Substitutions in a minibinder against a DUF4442 domain-containing protein

The target was a DUF4442 domain-containing protein from Bacteroidota.

Target sequence: MNPSFGKFQRIITNPILFKFFILQRLSAAFWAGLNIQHFDDKTCVVRVKKSWFNQNPFNSMYFAVEAMAAEMSCGMLAFSQVYERKPAISMLVEKIEASFLKKASGIILFTCEDGEAIQNTIEAAIQSGEGTKMICKSTATNQEGIIVAEFLLTWSFKVKSKS

Starting minibinder: SNYDNLTPAEKAEAARLARRLDAIIEEIQEAEEPDFAKMKELVRVLKEWGKYSEEAAQFMKAFKKQLKALQ

Predicted structure:
Amino acid sequence: MNPSFGKFQRIITNPILFKFFILQRLSAAFWAGLNIQHFDDKTCVVRVKKSWFNQNPFNSMYFAVEAMAAEMSCGMLAFSQVYERKPAISMLVEKIEASFLKKASGIILFTCEDGEAIQNTIEAAIQSGEGTKMICKSTATNQEGIIVAEFLLTWSFKVKSKS
Amino acid sequence: SNYDNLTPAEKAEAARLARRLDAIIEEIQEAEEPDFAKMKELVRVLKEWGKYSEEAAQFMKAFKKQLKALQ
């Protein structure tokens, strides 16, 4: 477990601090309306409502915004393990595979439950000094609990070397 | 002014403004069409909160820059 996990968790679960951070560092996520609904060491839930900024011409959520939210749901779990961590660790999405099953309108929740597997994969990179990777699953559900999309994201982790 | 130097009354007002800011930002983000009137309201409330927080001033500057790029 990253010793700075609790500090990171407090930052991203504070709605105003999170909004300040993403406006400055992830402007696309701010205007698309990505928010953290839930975050702990195992699970991250990203909330997005279809809006003027994130809609497509067919009055549903633009698929790139769905991919962005899916990536955030697992990326926040990963970043919580590398935030202020010694040694420094790089993280990268190598592949995104998506299935769009139903129209995304209204409020959509993007849930990743892979926190333990992500933590173990990052710890393995630290312990071995070798790059590691794993596949995360993010599931998009509407307010009725219906799955509207599913994402598989291949994440890789590597201890940064100093030049 | 620095947050650590605020009176309890000033801290309570800063917290009230922060909750109002959060609500306004969510209304802007979730709107079905651009709500420029609400964006102007956000700037006004950020000016009020700026009395208590340097972070609010930085946020207002970033927001105004991005808002101009959208128009």

All structures and binding outcomes described here were computed, not measured.

The first candidate changed the binder's Leu70 to Trp in helix 3, where the leucine rested against the target's Trp31 and Trp52. The parent sequence, meaning the best design so far, remained the better predicted binder. The candidate could not be placed confidently on the target, perhaps because another bulky ring crowded the tryptophans.

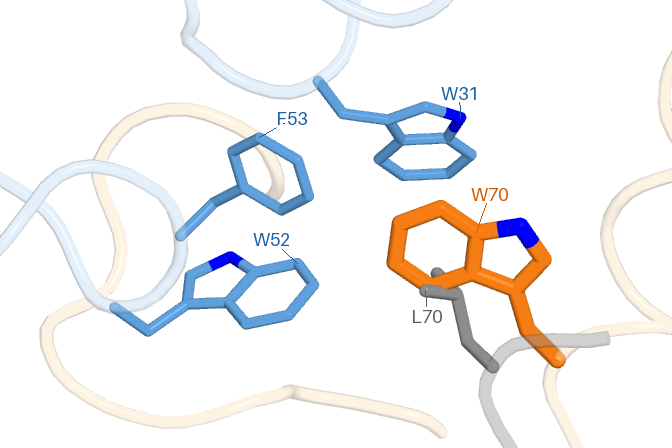
Leu70 (gray) to Trp (orange), with the target's Trp31, Trp52 and Phe53 in blue. In every panel, a dashed line is a polar contact in that particular model; a bond that most other predictions lack is treated as absent in the text.

Next came Gln66 to His, also in helix 3. The glutamine lay against the target's Leu23 and Trp31 and hydrogen-bonded to Ser27, Trp31 and the Leu23 backbone. Introducing histidine lowered predicted binding and left no reliable bound structure. A rigid ring probably could not reproduce the bonds of glutamine's flexible amide.

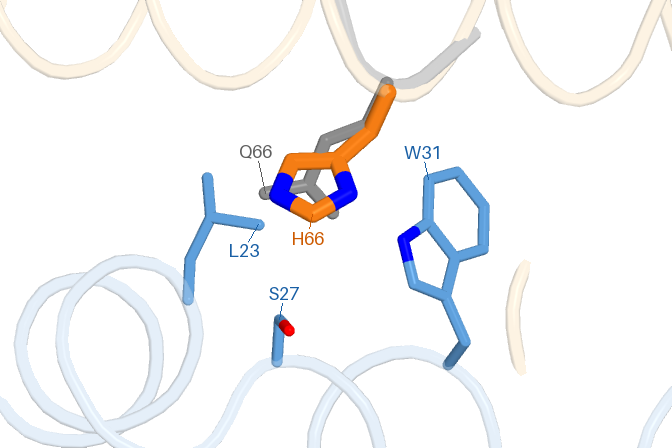
Gln66 to His, with the target's Leu23, Ser27 and Trp31.

Met39 to Tyr altered a helix 2 residue that only grazed the target's Trp31 and Trp52. Incorporating it reduced predicted affinity. The binding mode became uncertain, possibly because tyrosine fitted poorly into a space that methionine could bend through.

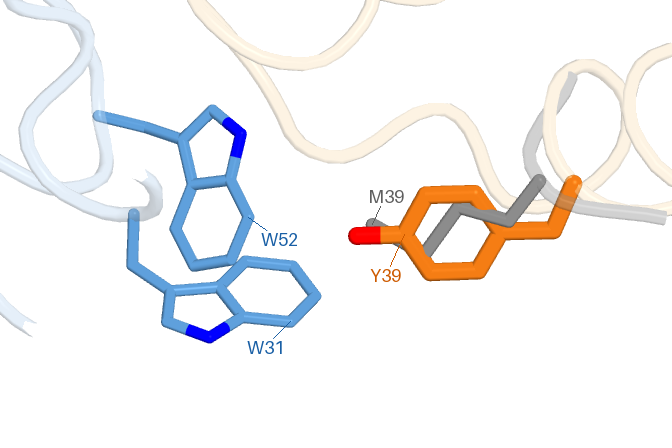
Met39 to Tyr, near the target's Trp31 and Trp52.

Ile28 to Leu changed a helix 1 residue whose backbone hydrogen-bonded to the target's Trp52. The parent sequence was predicted to bind better, and the candidate had no dependable placement. Leucine offers the same backbone groups, so that contact alone did not explain the result.

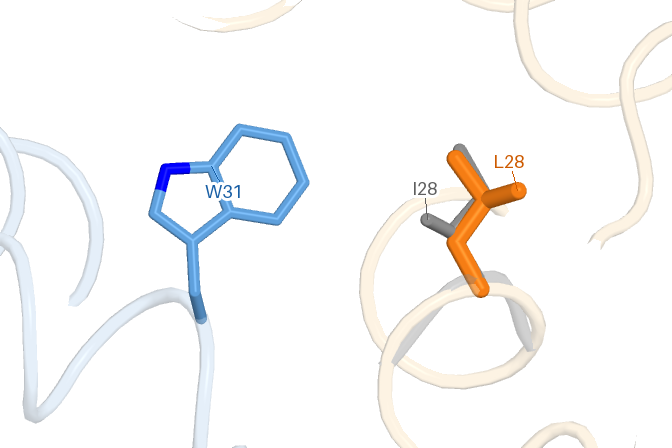
Ile28 to Leu, beside the target's Trp31.

In the loop after helix 1, Pro34 to Phe replaced a ring that lay against the target's Trp52. This lowered modelled binding, and no clear complex emerged. Proline restricts the backbone, so it may have held the loop in shape as well as supplying a contact.

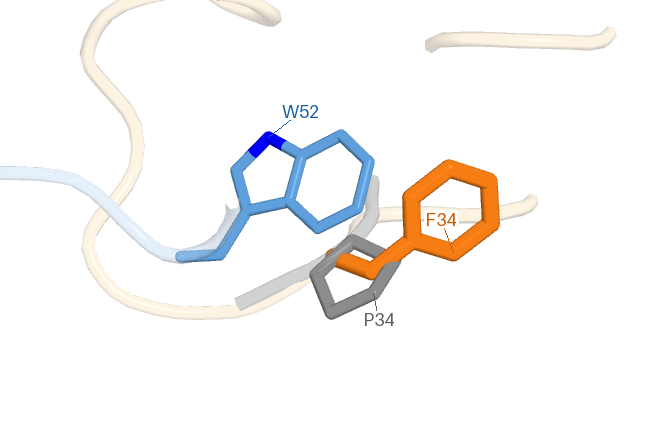
Pro34 to Phe, with the target's Trp52.

Glu30 to Lys reversed a charge at the end of helix 1, where glutamate formed a salt bridge with the target's Arg47 and leaned on Lys49. Computed affinity fell, and the binder's position became uncertain. Lysine was probably repelled by those positively charged neighbors.

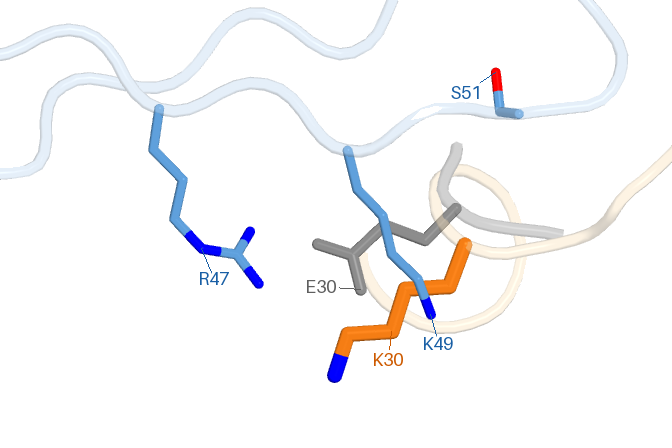
Glu30 to Lys, overlaid on the parent's pose, with the target's Arg47, Lys49 and Ser51.

Ala31 to Val enlarged a loop residue that shared a backbone-to-backbone hydrogen bond with the target's Trp52. The parent sequence was expected to be the better binder. There was no trustworthy complex to inspect, but valine's branching may have disfavored the loop shape needed for that bond.

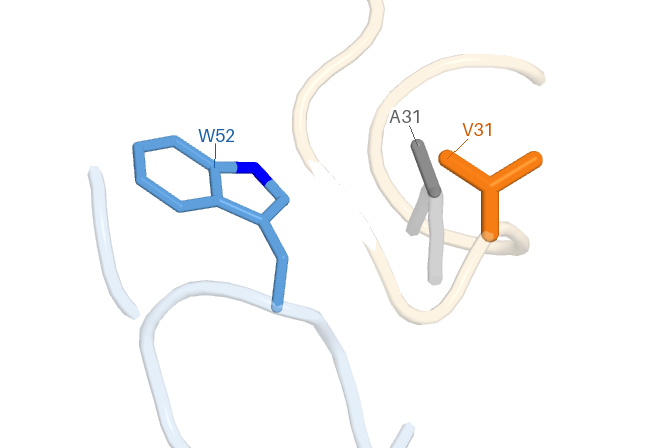
Ala31 to Val, overlaid on the parent's pose, with the target's Trp52.

Leu70 to Tyr returned to the helix 3 leucine that met the target's Trp31 and Trp52. Introducing tyrosine lowered predicted binding and left the placement unresolved. Together with the tryptophan result, this suggested a poor fit for large aromatics. However, every substitution so far had unsettled the complex, so the starting interface may also have been fragile.

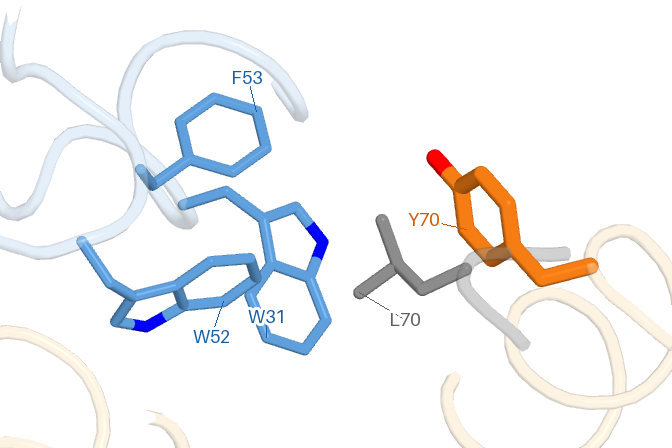
Leu70 to Tyr, overlaid on the parent's pose, with the target's Trp31, Trp52 and Phe53.

Ala37 to Glu added a charge in helix 2, at a position with no lasting target contact. Predicted affinity was essentially unaltered, and the substitution was not kept. Glutamate also found no steady partner, presumably because it lay away from the interface.

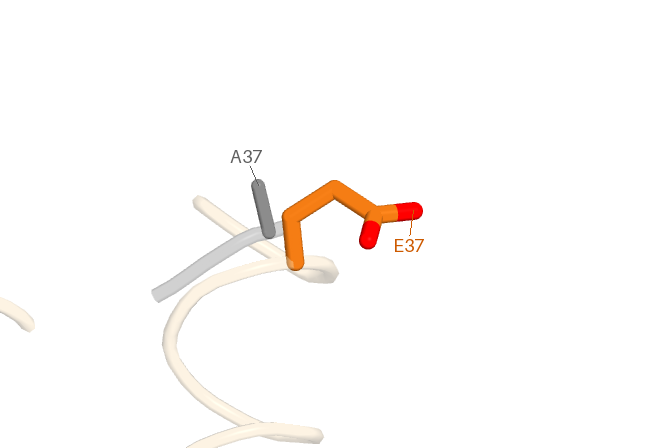
Ala37 to Glu, with no target residue near enough to show.

Leu21 to Ala shortened a helix 1 side chain that only brushed the target's Ile16. This candidate was predicted to outperform the parent sequence by a large margin, and it became the new parent. Alanine touched Ile16 just as lightly, and the binder's Ile28 lost its backbone hydrogen bond to the target's Trp52, so these contacts did not explain the gain. Removing bulk may have let the helices settle better against each other or the target.

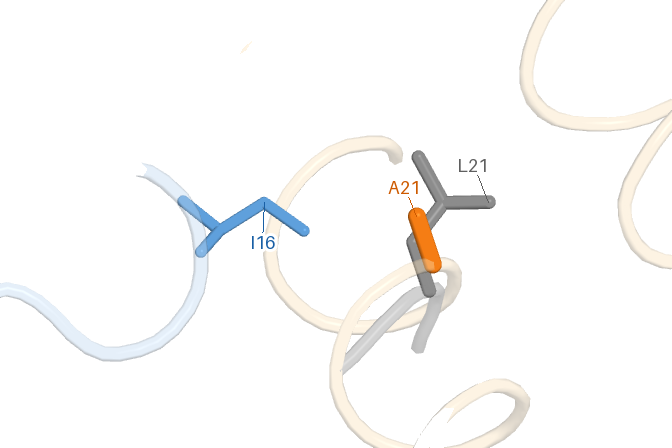
Leu21 to Ala, beside the target's Ile16.

Gln29 to Ser came next, in helix 1. The glutamine hydrogen-bonded to the target's Asn35 and Phe30 backbone, lay against Gly33, and bonded to Ser51 through its own backbone. Introducing serine sharply lowered predicted binding. It only skimmed Gly33 and Ser51, and the binder's Asp22 and Glu26 lost their salt bridges to the target's Lys19. Serine was probably too short to anchor this end of the helix.

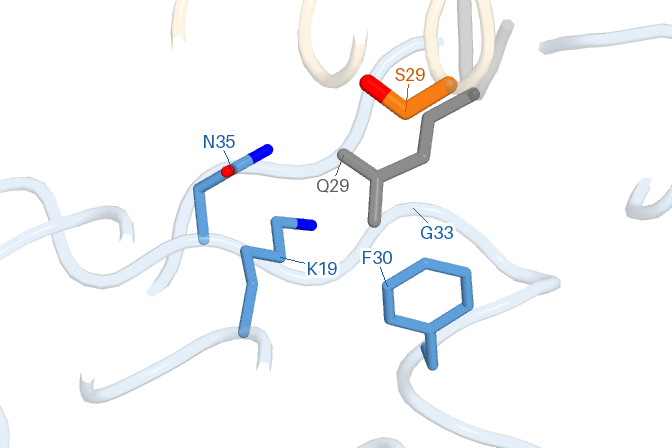
Gln29 to Ser, with the target's Lys19, Phe30, Gly33 and Asn35.

Ala21 to Trp replaced the helix 1 alanine that lightly touched the target's Ile16. Incorporating it greatly reduced computed affinity, and no convincing bound arrangement remained. With alanine far ahead of both leucine and tryptophan, the position appeared to have room for only a small side chain.

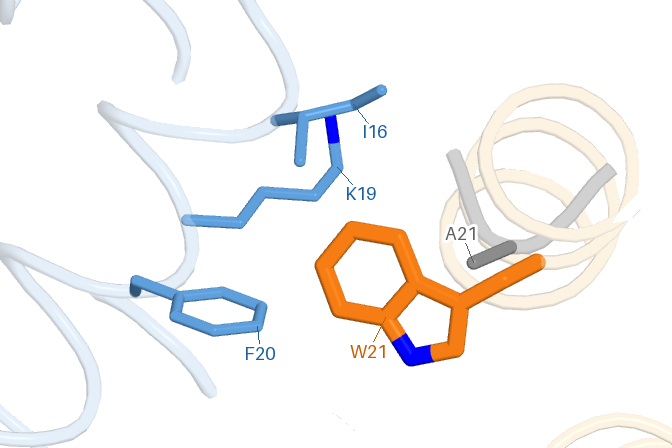
Ala21 to Trp, with the target's Ile16, Lys19 and Phe20.

Met39 to Ile changed the helix 2 methionine, which in the current parent sequence rested against the target's Trp31. The parent remained the better predicted binder. Isoleucine made no consistent target contact. Since tyrosine had also fared worse, methionine's combination of reach and flexibility seemed to matter.

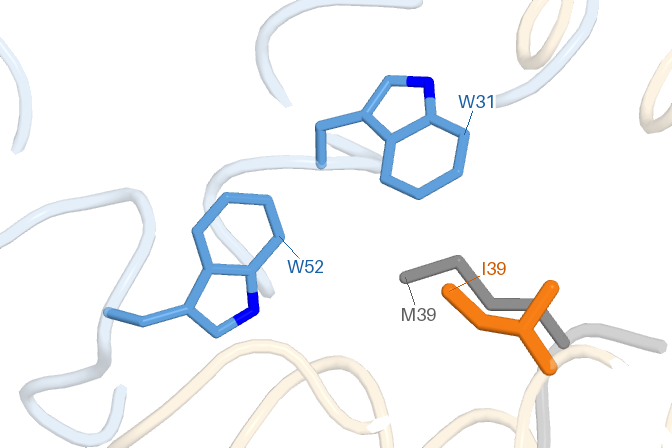
Met39 to Ile, near the target's Trp31 and Trp52.

Ala62 to Leu lengthened a helix 3 residue that scarcely reached the target's Leu23. Introducing it raised predicted binding, and it joined Ala21 in the parent sequence. Leucine nestled against the target's Leu23 and Gln24, although the binder's Phe59 lost contact with the target's Phe30. The larger nonpolar side chain likely filled space that alanine had left open.

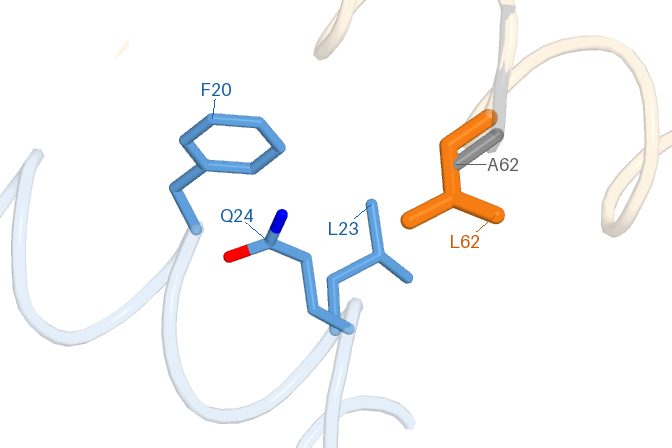
Ala62 to Leu, with the target's Phe20, Leu23 and Gln24.

Phe59 to Lys replaced a helix 3 ring that sat among the target's Ile16, Lys19, Phe20 and Leu23. Modelled affinity dropped steeply. Lysine retained only the Phe20 contact, and new contacts to that residue from the binder's Ile25 and Leu46 did not compensate. A positive charge probably suited neither this mostly nonpolar patch nor the nearby Lys19.

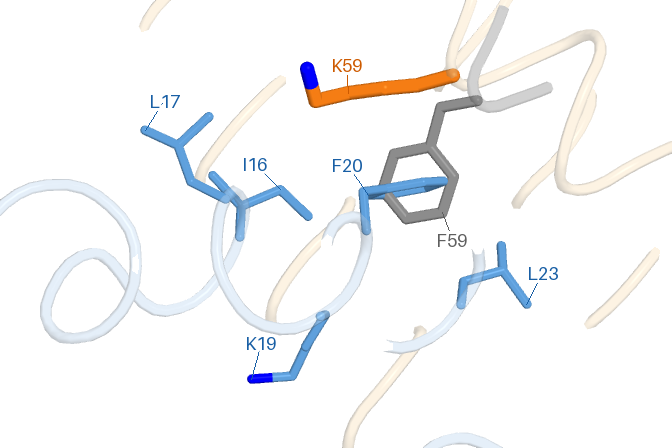
Phe59 to Lys, with the target's Ile16, Lys19, Phe20 and Leu23.

Glu32 to Asp shortened a loop residue that formed a salt bridge with the target's Lys50. The candidate roughly matched the parent sequence in predicted binding and was not carried forward. Aspartate made only glancing contact with the target's Lys50 and Trp52, suggesting that the bridge contributed little, as is common for charge pairs exposed to water.

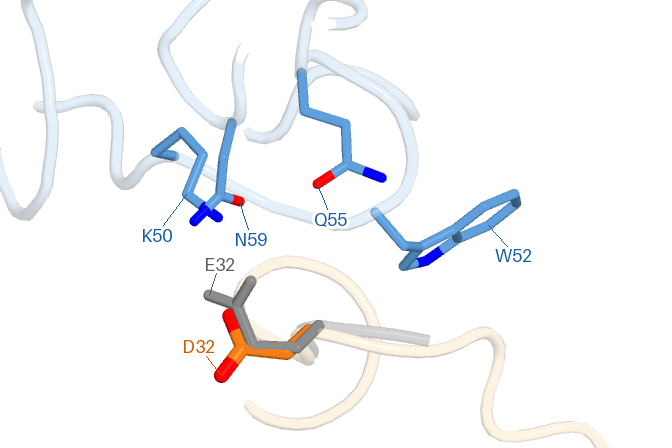
Glu32 to Asp, with the target's Lys50, Trp52, Gln55 and Asn59.

Asp22 to Gly removed a helix 1 side chain that pressed against the target's Ile16 and Lys19 and formed a salt bridge with the latter. Introducing glycine greatly lowered predicted binding. It hardly met either residue, and the binder's Phe59 also lost contact with both. The missing charge pair and glycine's tendency to loosen helices may each have contributed.

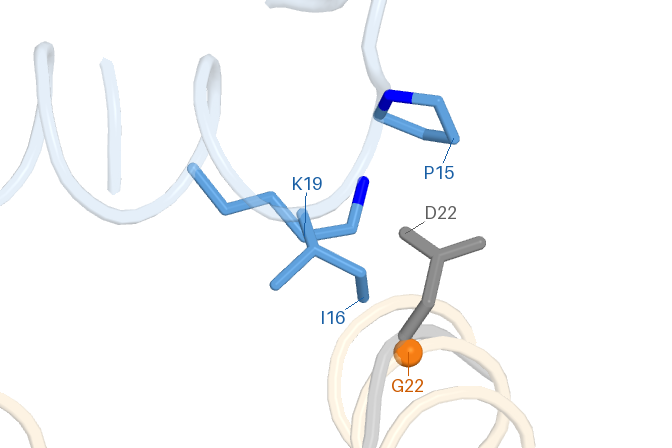
Asp22 to Gly, with the target's Pro15, Ile16 and Lys19.

The best design overall carried Leu21 to Ala and Ala62 to Leu. It had a confidently modelled interface and was predicted to bind far better than the starting minibinder.

Its sequence was: SNYDNLTPAEKAEAARLARRADAIIEEIQEAEEPDFAKMKELVRVLKEWGKYSEEAAQFMKLFKKQLKALQ

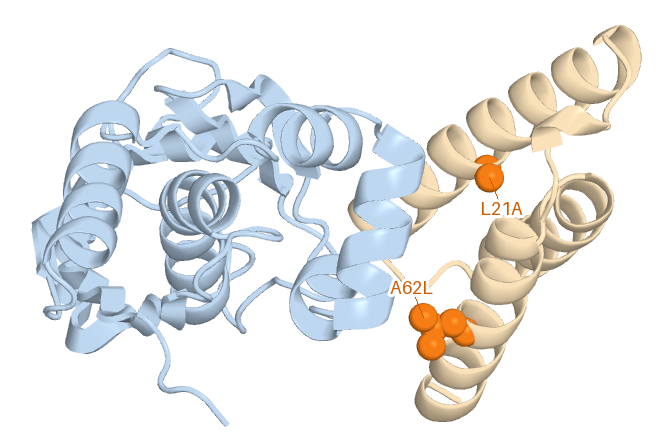
The final complex, with the target in pale blue, the binder in pale orange, and the binder's Ala21 and Leu62 as orange spheres.

Against this target, the predictions favored a largely nonpolar face on binder helix 3: phenylalanine at 59 for the target's Ile16, Phe20 and Leu23, leucine at 62 for Leu23 and Gln24, and leucine at 70 for Trp31. They also favored a hydrogen-bonding glutamine at 66 and, in helix 2, a flexible methionine at 39. Helix 1 did best with a small residue at 21, a long polar glutamine at 29, and acidic side chains at 22 and 30 facing the target's Lys19 and Arg47. The binder's Ile25, Glu26, Trp49 and Phe63 also lined the interface but were never varied.

The predictions argued against bulk at binder position 21, large aromatics at 39 or 70, positive charge at 30 or 59, and shortened side chains at 22 or 29. They also favored leaving the binder's Ile28, Ala31 and Pro34 alone near the target's Trp31 and Trp52, while tolerating aspartate at 32 and glutamate at 37.